The binder, a nanobody, covered a helical surface of an Apea-like HEPN domain-containing protein from Enterobacterales, where exposed hydrophobic side chains lay among charged ones.

Target sequence: MARVHAIKRSGLHIDIDYVVHKKIALDRAVILRYSTKNPDYHADFVGLSEPEIEREKDLILKENDTTHCLLLLTAIEAIFRLDADQKYCNKKRDPLSRKIKEIYDKTKGEKIKLDDDLINTRMNEDDARLKKDYNDLKTCFKFRHWLAHGRYWHPKRIKNFYFDSILIVIDSILNSTKYNFEV

Starting nanobody: QVQLQESGGGLVQAGGSLRLSCAASERTSRILSMGWFRQGPGKEREFAAAISTFGSITYYADSVKGRFTISRDNDKNTVYLQMNSLKPDDTAVYYCAASKLLDPINLLEEENVDYWGQGTQVTVSS

Residues were numbered sequentially along each chain, not by an antibody scheme. In the starting model, the nanobody's three binding loops (CDR1 to CDR3) lay over target V20, I24, F163, L167 and I168 and reached the target's charged D17, R28, D164 and D171. All structures and changes in binding came from computation, not measurement. Each trial applied replacements to the best nanobody so far, called the baseline.

Trial 1 introduced L102H/D103F in CDR3. L102 had rested on target V20, I24, F163 and L167, its backbone hydrogen-bonded to D164, while D103 had touched target I24 and formed a salt bridge with R28. Predicted affinity was severely compromised. The variant could not be placed reliably, plausibly because a polar ring now faced a hydrophobic patch and a charge pair was gone.

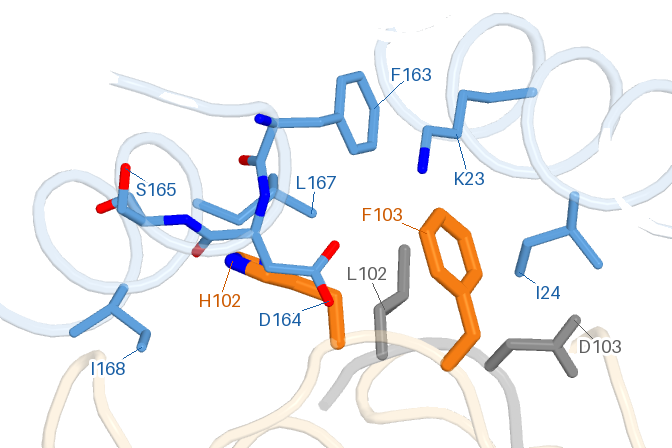
L102H/D103F laid onto the baseline pose near target I24, F163 and L167, with old side chains gray, new ones orange and target residues blue. Throughout, dashed lines are the polar contacts of just the one model drawn; only those that persist from model to model count as bonds in the text.

Trial 2 made L101I/D103G/I105P, also in CDR3. Besides the D103 salt bridge, L101 and I105 had made glancing contact with target D164 and R28, respectively. The modelled interface was far worse than the baseline's. No dependable binding geometry emerged; the missing acid may have mattered, or glycine and proline may have altered the loop's shape.

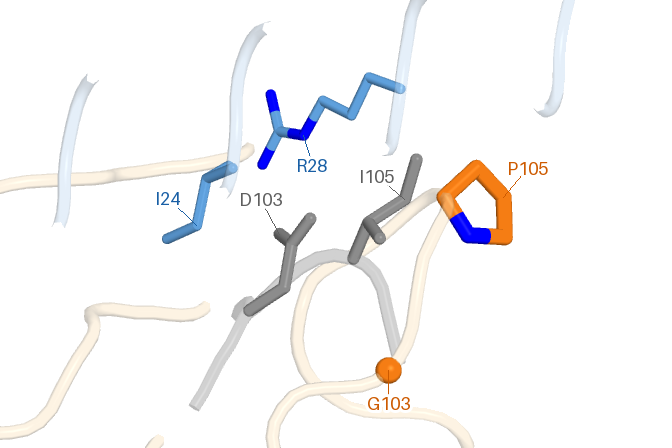
D103G/I105P laid onto the baseline pose beside target I24 and R28.

Trial 3 placed F54R/G55L in CDR2. F54 had lain against target V20, L167 and D171, and the G55 backbone had hydrogen-bonded to target D17 and H21. The complex was predicted to form more readily, and this became the baseline. R54 formed salt bridges with target D17 and D171 and touched I16, V20 and L167. L55 covered target D17, V20 and H21, the last two relinquished by binder I57. Charge pairing and added packing could both have contributed.

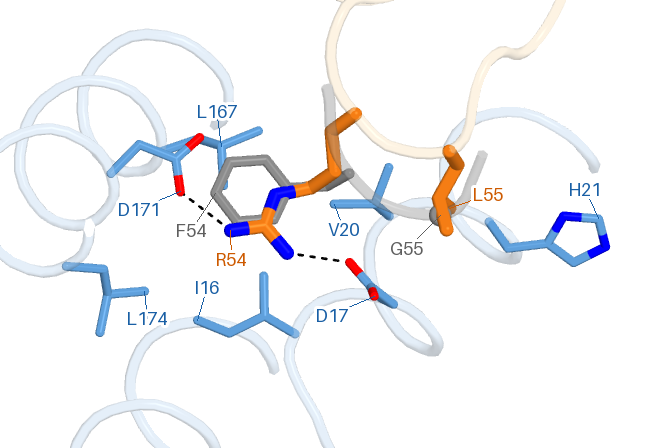
F54R/G55L among target D17, V20, H21 and D171.

Trial 4 tested E109D, at a CDR3 position without persistent target contact. Predicted affinity was essentially unaltered, and E109 was kept. The shorter acid also made no steady contact, consistent with a conservative change outside the interface.

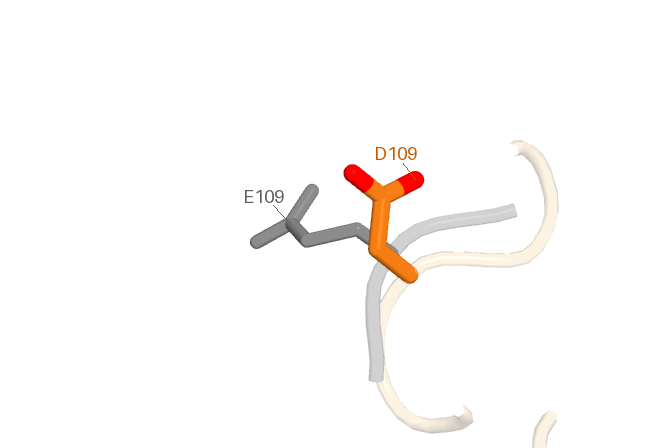
E109D, with no target residue close enough to draw.

Trial 5 combined R27K/R54Y/T58I. R27 had lacked a steady partner, R54 had bridged target D17 and D171, and the T58 backbone had hydrogen-bonded to target R28. The interface was computed to be much poorer than the baseline's. No reliable pose was found. Tyrosine's inability to form salt bridges was a plausible cause, though the other replacements could not be excluded.

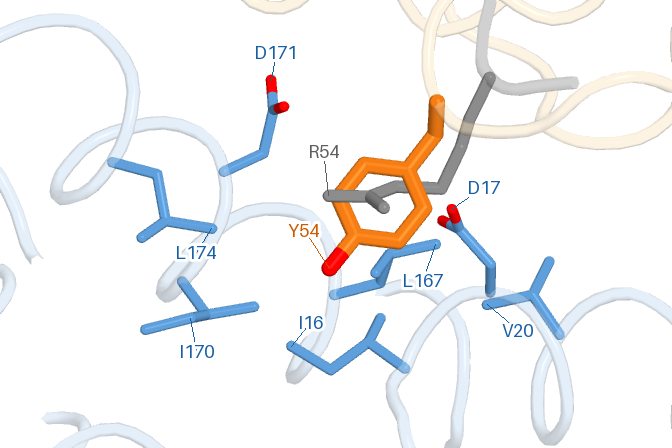
R54Y near target I16, D17 and D171.

Trial 6 introduced S52L/S56G/L108S, at CDR2 and CDR3 positions that had made no consistent target contact. The complex was expected to assemble more readily, and all three were carried forward. L52 grazed target V20 and I24, while G56 and S108 stayed unengaged. Binder R54 and L102 lost contact with target L167, and binder I57 with target I24. Leucine may have suited the hydrophobic surface, but the contacts did not clearly explain the gain.

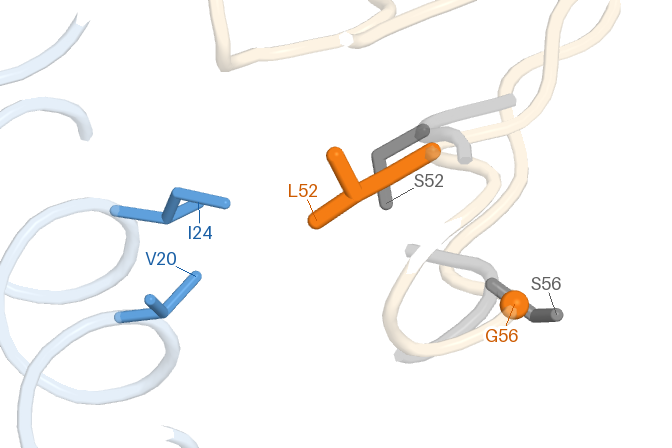
S52L/S56G with target V20 and I24.

Trial 7 made L32M/L52I. L32, in CDR1, had sat against target D164, L167 and I168, and L52 had brushed target V20 and I24. Predicted affinity fell sharply. M32 kept target L167 and I168 but lost D164, and I52 only skimmed target I24. Neighbouring contacts rearranged, with binder K100 leaving target I168. Since both replacements remained hydrophobic, side-chain shape probably mattered.

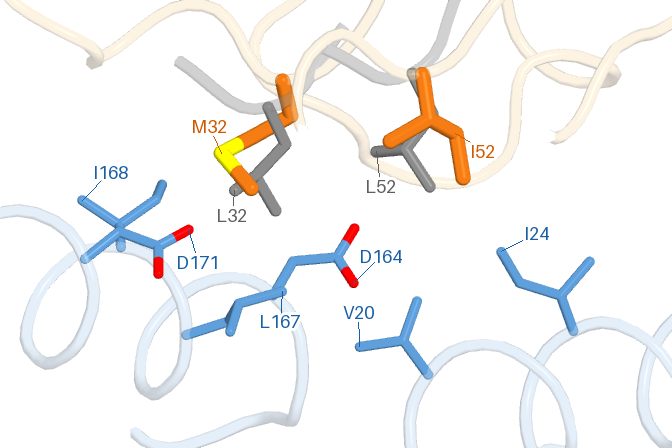
L32M/L52I with target V20, I24, D164, L167 and I168.

Trial 8 applied L32A/K100M to two residues that shared target I168, L32 also touching D164 and L167. The predicted interface fell far short of the baseline's. Neither new residue held a steady contact, and a salt bridge from binder R30 to target D133 disappeared. Alanine was probably too short to reach the surface that leucine had covered.

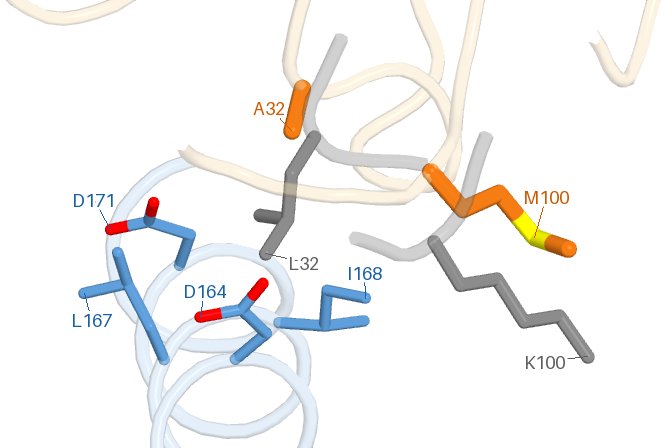
L32A/K100M near target D164, L167 and I168.

Trial 9 tested the reversion R54F alone. R54 had touched target I16 and paired with D17 and D171. The complex was predicted to form far less readily. F54 lay against target I16, L167 and D171 without salt bridges, and binder R30 exchanged target D133 for a hydrogen bond to Y162. This isolated the value of arginine, which most likely lay in complementing the two acids.

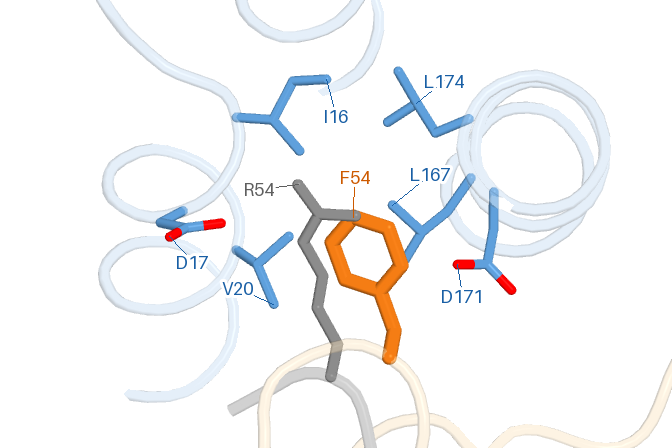
R54F among target I16, D17, L167 and D171.

Trial 10 combined R30T/L32M/I105Y. R30 had paired with target D133 and leaned on I168, L32 had covered target D164, L167 and I168, and I105 had rested on target R28. Computed affinity was heavily compromised. T30 scarcely reached target I168, M32 again lost target D164, and Y105 moved to target I31. The lost charge pair and thinner CDR1 packing were likely contributors.

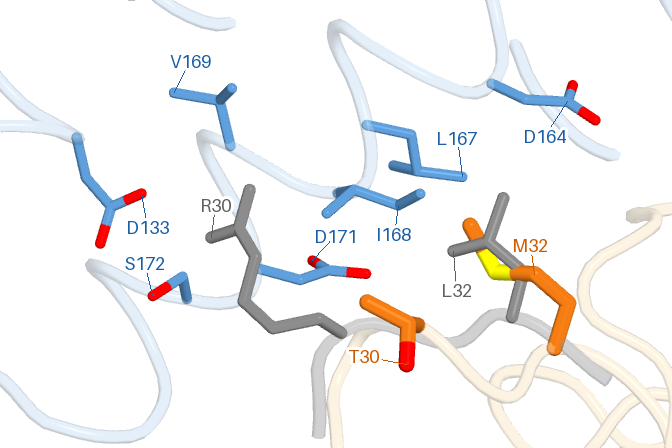
R30T/L32M near target D133, D164, L167 and I168.

Trial 11 introduced L32M/L55F. The first leucine had contacted target D164, L167 and I168, the second target D17, V20 and H21. The modelled interface was much worse than that of the baseline. M32 once more lacked the contact with target D164. F55 gained target I16 and L167 but left H21, while binder R54 lost target I16 and D17, suggesting that the ring crowded the arginine.

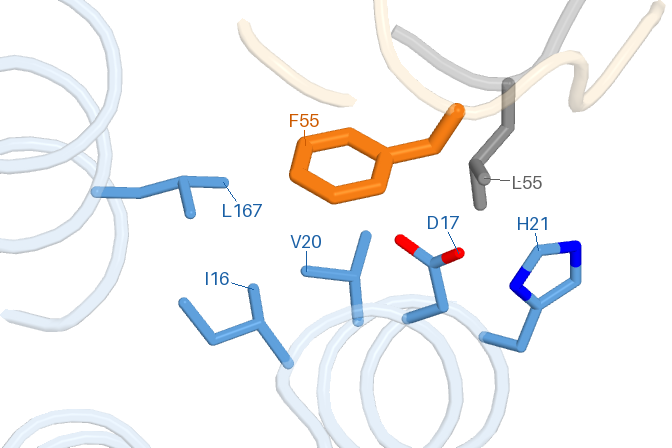
L55F among target I16, D17, V20, H21 and L167.

Trial 12 made T28I/R54K/L102T. Binder T28 had been unengaged, R54 had touched target I16 and bridged D17 and D171, and L102 had covered target V20, I24 and F163. The complex was expected to form less readily. K54 preserved both salt bridges but lost target I16, and I28 found no partner. T102 kept the backbone bond to target D164, added another hydrogen bond there and touched I24 and L167, but left V20 and F163. The added polar contact apparently did not repay the lost packing.

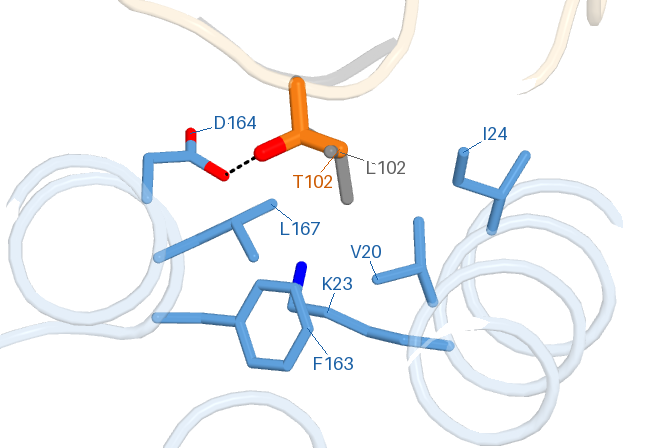
L102T beside target V20, I24, F163 and D164.

Trial 13 applied L32N/L55Y to the leucines lying on target D164, L167 and I168 and on target D17, V20 and H21, respectively. Predicted affinity dropped steeply. N32 had no lasting contact. Y55 hydrogen-bonded to target D171, but binder R54 and R30 lost their respective salt bridges to target D17 and D133. Asparagine probably suited the largely nonpolar patch poorly, and a ring at 55 again seemed to disturb R54.

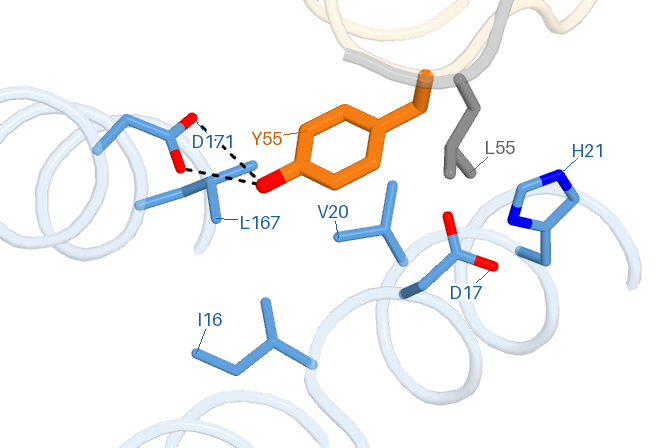
L55Y near target D17, V20, L167 and D171.

Trial 14 tested I31T, at a binder CDR1 position with no steady target contact. The computed interface was better than the baseline's, and the replacement was carried forward. T31 made no steady contact either, so contacts did not explain the gain; an effect on loop conformation or solvation was possible.

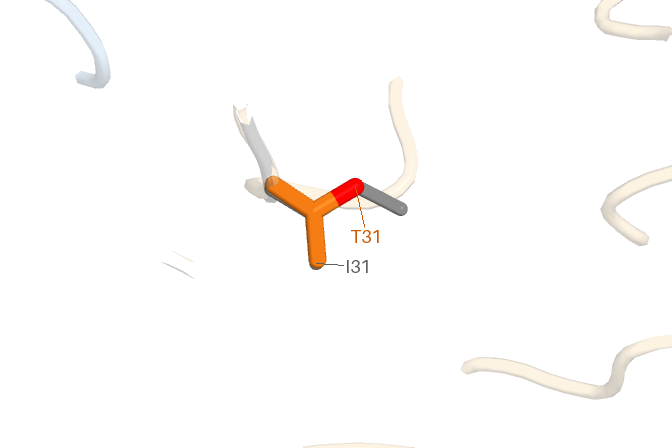
I31T, with no target residue near enough to appear.

Trial 15 introduced L52D/I105Q. L52 had lightly touched target V20 and I24, and I105 had lain along target R28. The complex was predicted to assemble much less readily. D52 made no stable contact, and Q105 only brushed target R28 and I31. A charge beside the hydrophobic patch may have been costly, as may the looser packing on R28.

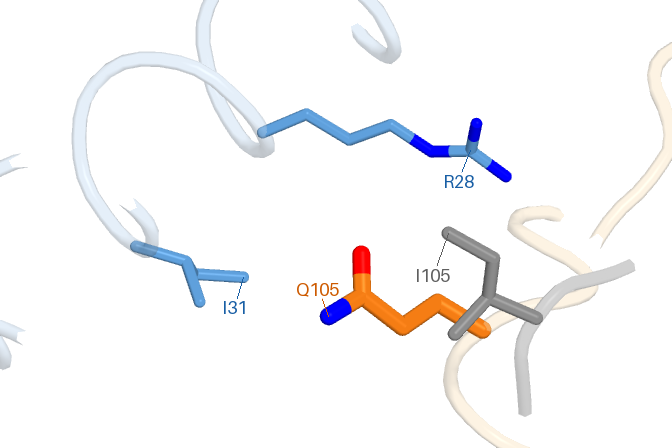
I105Q beside target R28 and I31.

Trial 16 combined R54E/L101D/D103S. R54 had paired with target D17 and D171, L101 had grazed target D164, and D103 had paired with target R28. Modelled affinity was severely compromised. The variant had no trustworthy placement, plausibly because these salt bridges were removed and both new acids would have faced acids on the target.

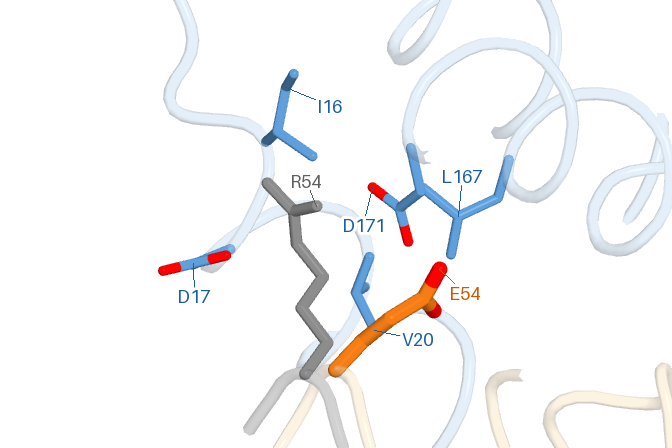
R54E laid onto the baseline pose near target D17 and D171.

Trial 17 made R30Q/P104N. R30 had paired with target D133, rested on I168 and hydrogen-bonded to S172, whereas P104 had just reached target R28. The predicted interface was far inferior to the baseline's. No pose could be assigned with confidence. Neutral glutamine could not sustain the salt bridge, and removing proline may have loosened CDR3.

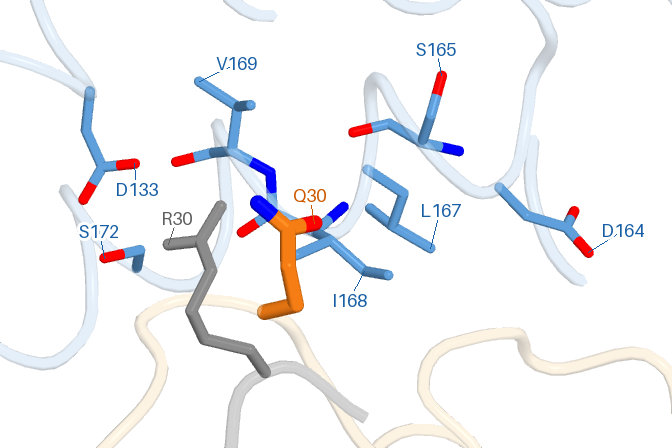
R30Q laid onto the baseline pose near target D133, I168 and S172.

The best design overall came from trial 14 and carried I31T/S52L/F54R/G55L/S56G/L108S. It was predicted to bind far better than the starting nanobody, with a confidently modelled interface.

Final nanobody: QVQLQESGGGLVQAGGSLRLSCAASERTSRTLSMGWFRQGPGKEREFAAAILTRLGITYYADSVKGRFTISRDNDKNTVYLQMNSLKPDDTAVYYCAASKLLDPINLSEEENVDYWGQGTQVTVSS

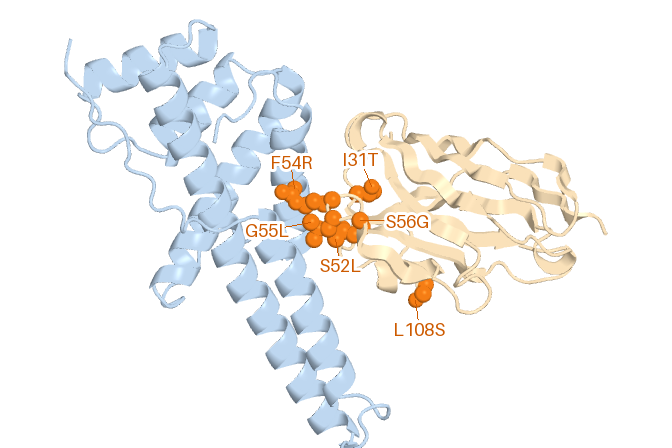
The whole final complex, with the target pale blue, the binder pale orange and side chains that differ from the start as orange spheres.

The predictions favored aliphatic side chains on the target's hydrophobic patch, flanked by complementary charges. Leucine was preferred at binder position 32, against target D164, L167 and I168; at 55, against D17, V20 and H21; and at 102, against V20, I24 and F163. The clearest preference was for arginine at 54, bridging target D17 and D171. Binder R30 and D103 paired with target D133 and R28, while binder R27, K100 and I105 rested on target N175, I168 and R28, respectively. Threonine was favored over isoleucine at binder 31 despite making no steady contact.

The predictions disfavored aromatic or acidic residues at binder 54, aromatic rings at 55, methionine or small or polar residues at 32, polar residues at 102, an acid at 52, and loss of the charges at 30 and 103. Except for phenylalanine at 54, these cautions rested on combined replacements, so each position's share remained uncertain.